A binder for this site on actin-related protein 2/3 complex subunit 5, from Komagataella, must cover a largely helical surface where nonpolar side chains lie among charged ones. Burying the former is favorable, but stripping water from the latter is costly unless they gain a partner.

Target sequence: MEDWRRIDIDAYDPDFTLRPEELQPAVPEVPTEVVEQKVQQARTLVSQGKAIDALKFLLQDPPYGADSVAKDIYLLQVIETLSSVKQSDISSTIGELDADQQDVLVKYLYKGMGSGEGRKQSGILLNWFDKTIEVAGEGSIVRYLSDKRFV

Starting minibinder, 69 residues: QLSKEEKKEELREFKKTLSNAIINYAKENKGDKKKVKKLWKTFRKSMKYIFKYFFGDDDLDFDDFFDDQ

Predicted complex (target, then binder):
Amino acid sequence: MEDWRRIDIDAYDPDFTLRPEELQPAVPEVPTEVVEQKVQQARTLVSQGKAIDALKFLLQDPPYGADSVAKDIYLLQVIETLSSVKQSDISSTIGELDADQQDVLVKYLYKGMGSGEGRKQSGILLNWFDKTIEVAGEGSIVRYLSDKRFV
Amino acid sequence: QLSKEEKKEELREFKKTLSNAIINYAKENKGDKKKVKKLWKTFRKSMKYIFKYFFGDDDLDFDDFFDDQ
Repeated sequence: MEDWRRIDIDAYDPDFTLRPEELQPAVPEVPTEVVEQKVQQARTLVSQGKAIDALKFLLQDPPYGADSVAKDIYLLQVIETLSSVKQSDISSTIGELDADQQDVLVKYLYKGMGSGEGRKQSGILLNWFDKTIEVAGEGSIVRYLSDKRFV
Repeated sequence: QLSKEEKKEELREFKKTLSNAIINYAKENKGDKKKVKKLWKTFRKSMKYIFKYFFGDDDLDFDDFFDDQ
């Protein structure tokens, strides 16, 4: 038996649930120059031996509103920074991230694994992904698949 | 809200991306069979969790979905 009450309620209240093509949230535009400044800041931190600080910085307020080229530049810096963290520090580093940073981390790990440059780093990305599931739980992946703000 | 078909497509794309990453790792690390096996096990567990979250007790079967993709 079809559930007409649920269907009818959703049909009569279009503002209650966003349609799929309207699920992408509005995000502030981010000029390429701002992205490049963040990348340079993170690169400086890595060169100072502060890879964990660089990662925390990159995972805070990611440039959702940047153009695709700038987003790719930022992704490459995230991957490089992940590579700079000692393997023995990965689990503790994830534990130092807040829930929002953990969700951003999952976004970059997934994007990196699907990118041409990130495929060269599959081992690093998979290790971080495995540890993120272990520390943060599978709920982080569900939140990733449900969050339409793209890095 | 994602439709049932959109959820299936998101999960197919997630499966494809993770599978390819594990395959690339295995190509680059041919002697590391234990790590590759662990990665597949973790991946399958994650997929089953997401499948249950998206579809719950729907008529869909995880093993059929996972093995057919």

Every structure here is computed, and every verdict on binding is a prediction drawn from a modeled interface, not a measurement. Residues numbered above 100 are the target's, and the rest are the binder's unless stated. Each candidate is made from and compared with the working design, the best so far.

## Candidate 1: Y25Q, K35R

Y25, on the binder's first helix, rests against G123, while K35, on the second, grazes N127. The variant is predicted to bind about as well as the working design, which stays. Q25 hydrogen-bonds to the G123 backbone and R35 to N127, but K38 and T42 lose D130, and L39 loses L126. Gains and losses may cancel.

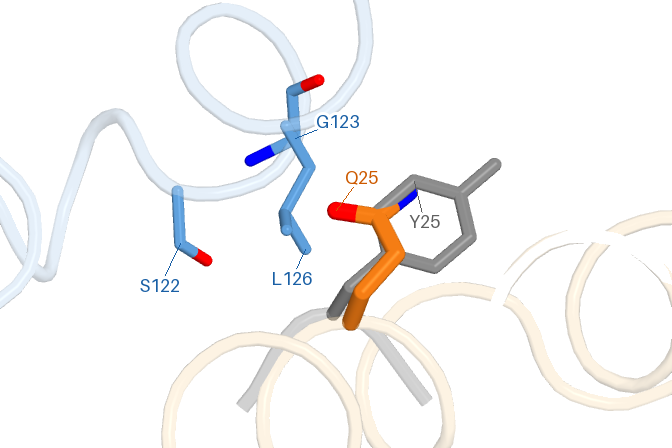
Y25Q beside target S122, G123 and L126, with the old side chain gray, the new one orange and target residues blue. Here and below, any dashes link polar atoms that lie close in one sampled model; the text follows the consensus of the predictions, so the two can differ.

## Candidate 2: Q1N, E10F, A21V, I22R

A21 packs against M113 and L126, and I22 against L126; Q1 and E10 make only glancing contacts. Following these edits, predicted binding is greatly reduced, and they are dropped. No reliable pose emerges. A charged arginine beside nonpolar L126 is one plausible cause.

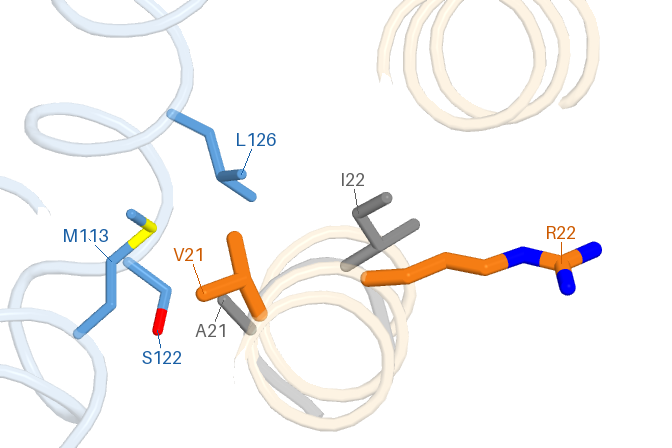
A21V and I22R overlaid on the earlier pose, near target M113, S122 and L126.

## Candidate 3: Y25W, I50W

Y25 covers G123, and I50, on the second helix, meets I141 and L145. With both tryptophans in place, the binder is expected to hold more loosely, so neither is kept. Its placement is uncertain, but either large ring could crowd the interface.

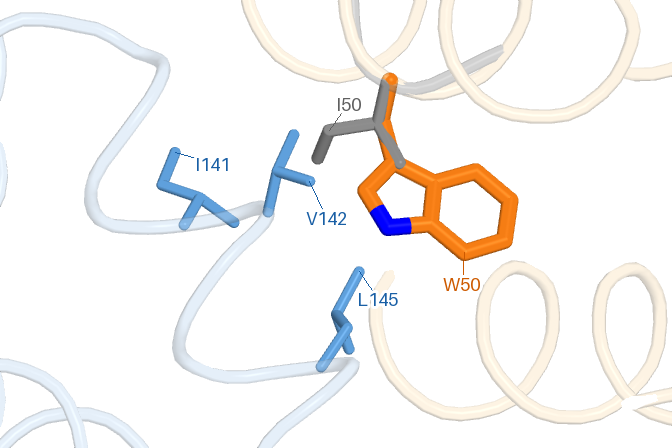
I50W overlaid on the earlier pose, near target I141, V142 and L145.

## Candidate 4: L2M, F54H

L2, in the terminal loop, brushes L145 and K148, while F54 packs against L145. The variant models as an equivalent binder and is set aside. M2 skims K148, H54 touches L145 only lightly, and F14 gains Y144. Close packing at position 54 seems dispensable here.

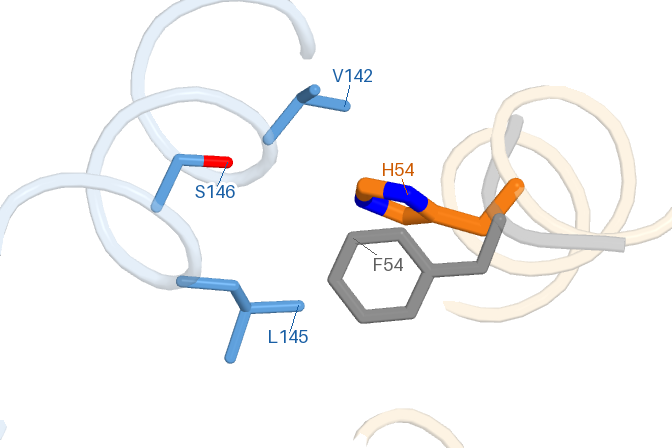
F54H near target V142, L145 and S146.

## Candidate 5: L2F, E6D, F14M, Y49D

F14 nestles among Y110, F129, I141 and L145, and Y49 lies on E138 and V142. L2 touches lightly, and E6 has no lasting contact. After these edits, predicted binding is essentially unaltered, and the working design stays. Flexible, nonpolar M14 retains all its neighbors except F129. D49 brings like charge near E138, a cost that may be small or offset by F2 packing on the target's I7.

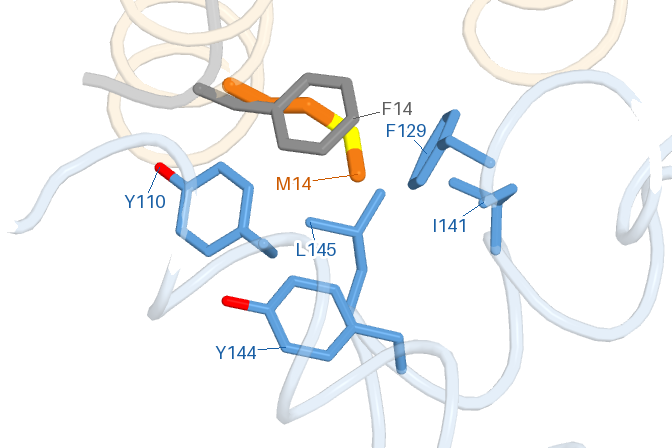
F14M among target Y110, F129, I141, Y144 and L145.

## Candidate 6: L18N, I22V

L18 sits against M113 and F129, and I22 against L126. Once edited, the binder is predicted to bind more loosely, and the pair is discarded. There is no dependable pose, but asparagine would bring a short, polar amide to a nonpolar patch.

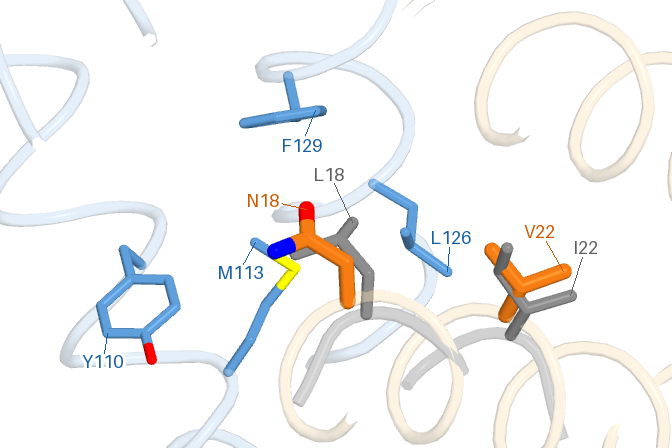
L18N and I22V overlaid on the earlier pose, near target Y110, M113, L126 and F129.

## Candidate 7: Y49F, I50L

Y49 contacts E138 and V142, and I50 contacts I141 and L145. The variant is computed to match the working design, which is retained. F49 keeps the same partners without a hydroxyl, and L50 adds V142. Both edits preserve nonpolar bulk, which probably explains the tolerance.

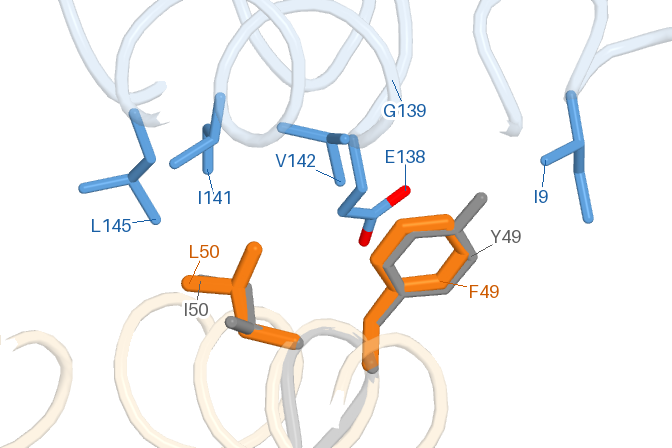
I50L and Y49F near target I9, E138, G139, I141, V142 and L145, with the old binder overlaid on the new pose.

## Candidate 8: I22E, K38L, Y49P, F54L

I22 touches L126, K38 forms a salt bridge with D130, Y49 covers E138 and V142, and F54 meets L145. Following these edits, modeled binding falls sharply, and none is kept. No trustworthy pose is found. Proline can disrupt the second helix, and glutamate puts charge beside L126, but their effects cannot be separated.

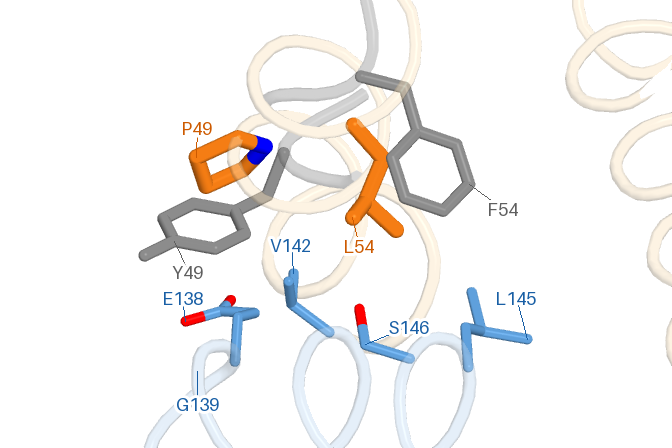
Y49P and F54L overlaid on the earlier pose, near target E138, G139, V142, L145 and S146.

## Candidate 9: E13V, A21G, L39M, I50N

E13 grazes Y110, A21 and L39 share L126, and I50 rests on I141 and L145. So edited, the binder is expected to bind far more loosely and is rejected. Its pose is unresolved. Glycine tends to destabilize helices, while asparagine would face hydrocarbon that offers no hydrogen bonds.

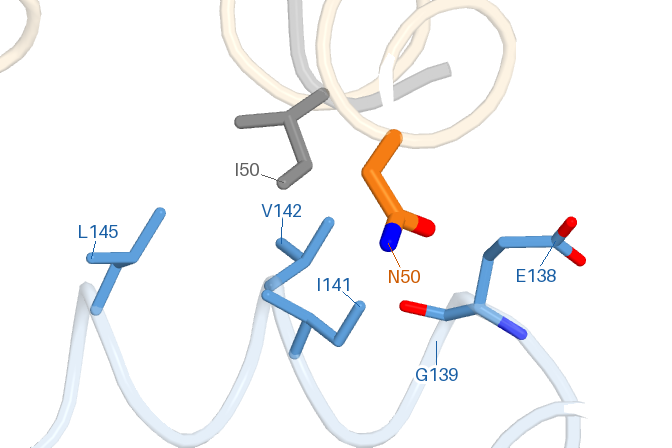
I50N overlaid on the earlier pose, near target E138, G139, I141, V142 and L145.

## Candidate 10: L11E, I50T

L11 brushes L145, which I50 packs against along with I141. The variant is predicted to be a severely compromised binder and is dropped. Again no pose is reliable. Both edits add polarity near L145, and together with candidate 9 they suggest that this patch needs nonpolar cover.

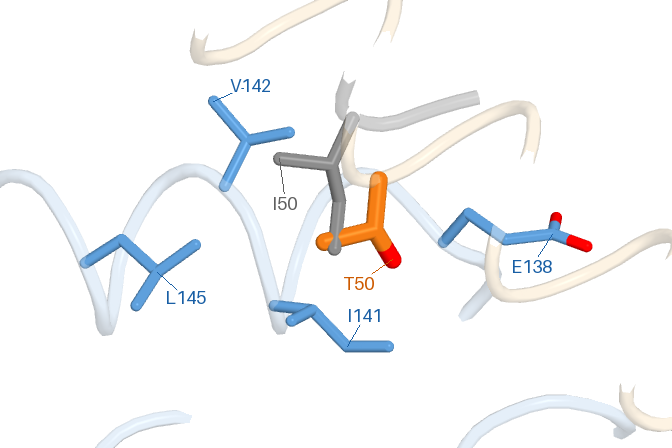
I50T overlaid on the earlier pose, near target E138, I141, V142 and L145.

## Candidate 11: I22V, N24S

I22 leans on L126, while N24 skims R119 and S122. After these edits, computed binding is about the same, and the working design stands. Both smaller residues keep their predecessors' contacts. Since valine still reaches L126, L18N becomes the likelier cause of the loss in candidate 6.

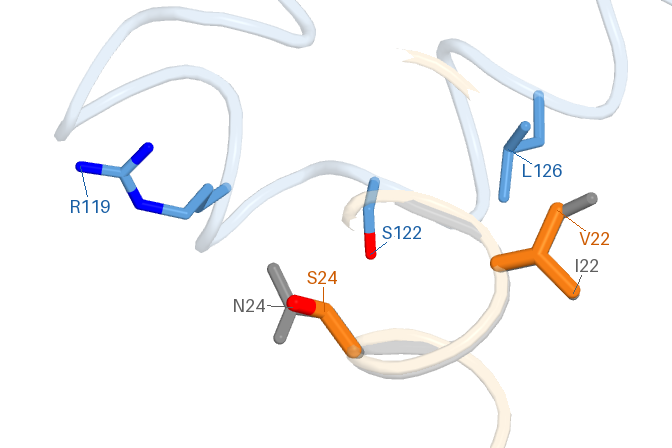
I22V and N24S near target R119, S122 and L126.

## Candidate 12: N24Q, F54W

N24 lies loosely by R119 and S122, and F54 rests on L145. With both enlarged, the binder is predicted to bind much as before, and neither edit is retained. Their partners are unchanged, suggesting spare room at both positions.

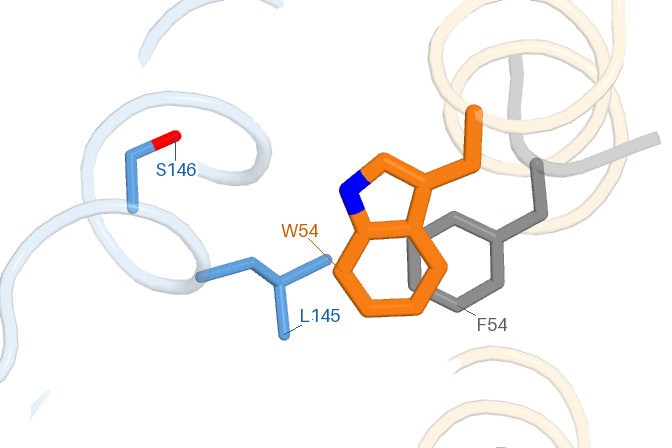
F54W near target L145 and S146.

## Candidate 13: T42S, F54Y

On the second helix, T42 hydrogen-bonds to D130 and F54 packs against L145. The variant models as an improved binder and becomes the working design. S42 and Y54 keep those same interactions, while F14 loses L145. The contacts do not explain the gain.

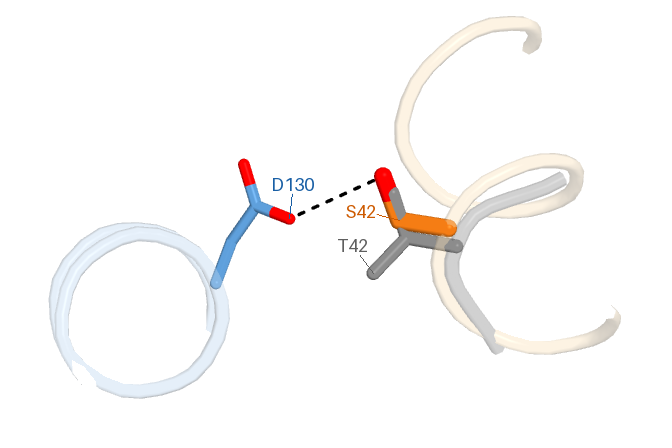
T42S beside target D130.

## Candidate 14: E28Q, S46Y

E28, on the first helix, has no persistent partner, and S46, on the second, only grazes I133, E138 and I141. Following these edits, predicted binding is greatly enhanced, and both are carried forward.

Y46 packs against F129, D130, I133 and I141 and hydrogen-bonds to D130, which K38 and S42 release. Tyrosine suits such a mixed surface, because its ring can cover nonpolar groups that serine cannot reach while its hydroxyl serves a carboxylate. Q28 also gains a hydrogen bond, to the R119 backbone, so both edits may contribute.

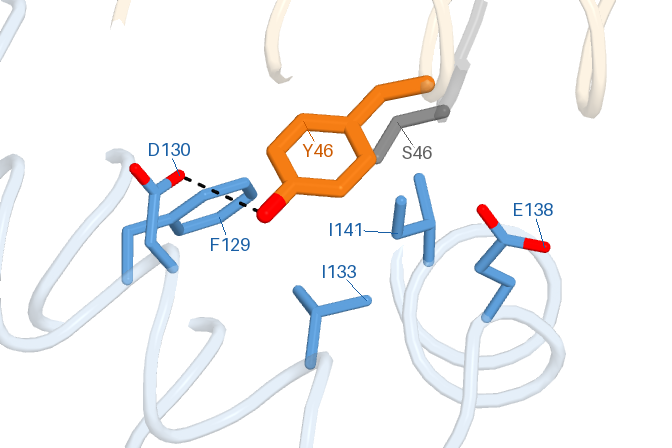
S46Y among target F129, D130, I133, E138 and I141.

## Candidate 15: F14L, I22V

F14 now contacts Y110, F129 and I141, and I22 contacts L126. Once both shrink, the binder is expected to hold far more loosely, and the working design stays. L14 keeps only Y110, while V22 still meets L126. Polar contacts gained by K35, K38 and S42 do not compensate. Because I22V was tolerated earlier, F14L is the stronger suspect: leucine seems to lack the reach toward I141 that phenylalanine and methionine share.

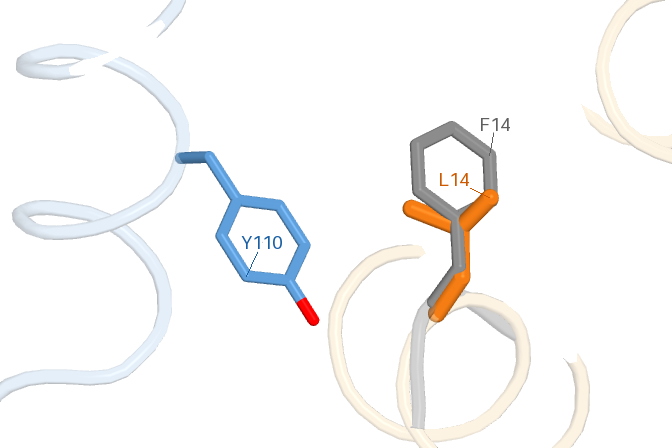
F14L beside target Y110, with the old binder overlaid on the new pose.

## Candidate 16: L18Y, Y54F

L18 packs against Y110, M113 and F129, and Y54 against L145. The variant is predicted to be an improved binder and takes over as the working design. Y18 covers M113, L126 and F129 and hydrogen-bonds to D130, while the restored F54 stays on L145. The new contacts point to Y18, which pairs packing with a polar bond much as Y46 does, although its effect is not isolated.

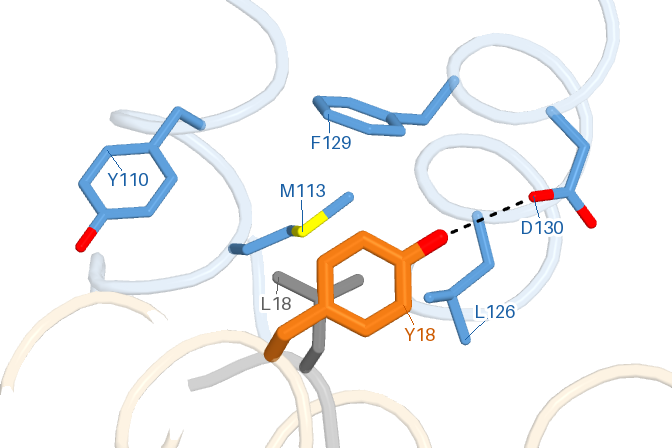
L18Y among target Y110, M113, L126, F129 and D130.

## Candidate 17: E10L, Y49F

E10 now forms a salt bridge with K148, and Y49 lies over E138, G139 and V142. After these edits, modeled binding is essentially unchanged, so they are set aside. L10 merely brushes L145, and F49 keeps the tyrosine's partners. Neither the bridge nor the hydroxyl appears essential.

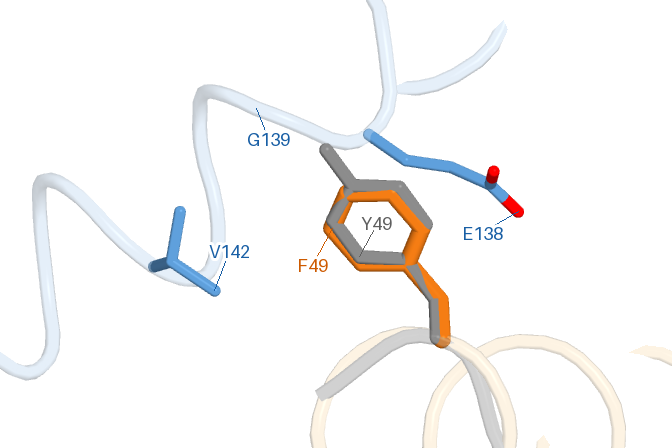
Y49F near target E138, G139 and V142.

## Candidate 18: E10L, A21V, K45R, Y46H

E10 pairs with K148, A21 meets M113 and L126, and K45 grazes E138. Y46 covers F129, I133 and I141 while bonding to D130. With these edits, the binder is predicted to bind more loosely, and they are discarded.

Yet L10 packs against L145, V21 adds S122, R45 forms a salt bridge with E138, and H46 bonds to both D130 and E138. Meanwhile Y18 loses M113. Valine may wedge the first helix away, or the more polar histidine may cover the nonpolar patch less well. Added contacts alone do not ensure a better prediction.

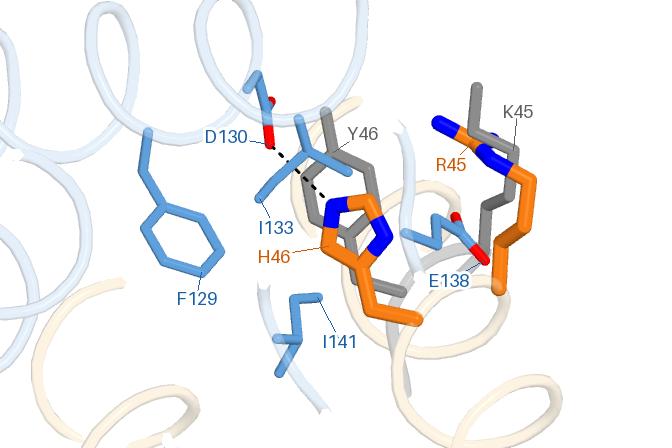
Y46H and K45R near target F129, D130, I133, E138 and I141.

## Candidate 19: E10L, N24A, I50L, D67N

E10 pairs with K148, N24 rests on R119, and I50 meets I141 and L145. D67, on the third helix, has no steady partner. The variant is computed to be an improved binder and becomes the working design.

The pose shifts, and the backbone of A21 gains a hydrogen bond to S122. A24 stays on R119 and L50 adds V142, while L10 and N67 make no lasting contact. Small, helix-favoring alanine may let the first helix settle, but no edit can be credited alone, and E10L and I50L each appeared earlier in neutral candidates.

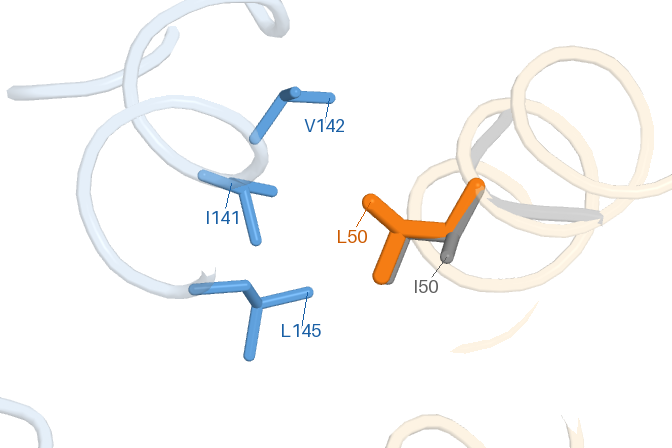
I50L near target I141, V142 and L145, with the old binder overlaid on the new pose.

## What the target wants

Candidate 19 is the best design overall, with a confidently modeled interface and far better predicted binding than the start. It carries E10L, L18Y, N24A, E28Q, T42S, S46Y, I50L and D67N.

Final sequence: QLSKEEKKELLREFKKTYSNAIIAYAKQNKGDKKKVKKLWKSFRKYMKYLFKYFFGDDDLDFDDFFNDQ

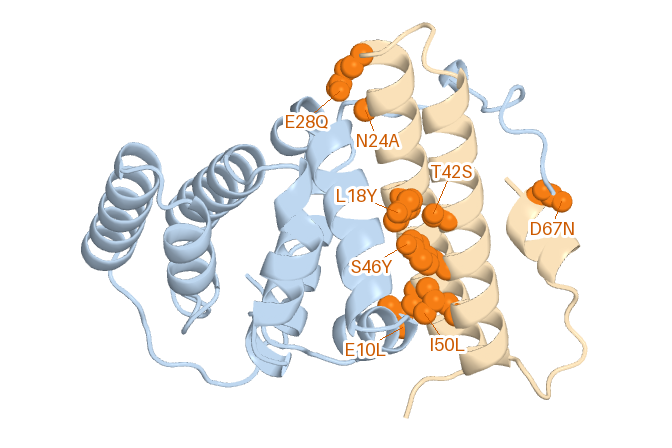
The final complex, with the target pale blue, the binder pale orange and side chains that differ from the start as orange spheres.

The predictions favor nonpolar cover along the binder's first two helices. Position 14 suits phenylalanine, or perhaps methionine, reaching I141. Position 50 suits leucine or isoleucine against I141 and L145, and position 22 an aliphatic residue against L126. Tyrosines at 18 and 46 are favored where the nonpolar patch around F129 meets D130, since each can both pack and hydrogen-bond. Alanine at 21 fits against M113 and L126, and glutamine at 28 reaches the R119 backbone. Positions 24, 49 and 54 accept more variety.

The predictions disfavor leucine at 14, asparagine at 18, charge at 22, polar residues or tryptophan at 50, and glycine or proline within the contact helices, though each was tested only alongside other edits. Overall, they favor well-fitted packing, with polar groups placed at its border, over additional salt bridges.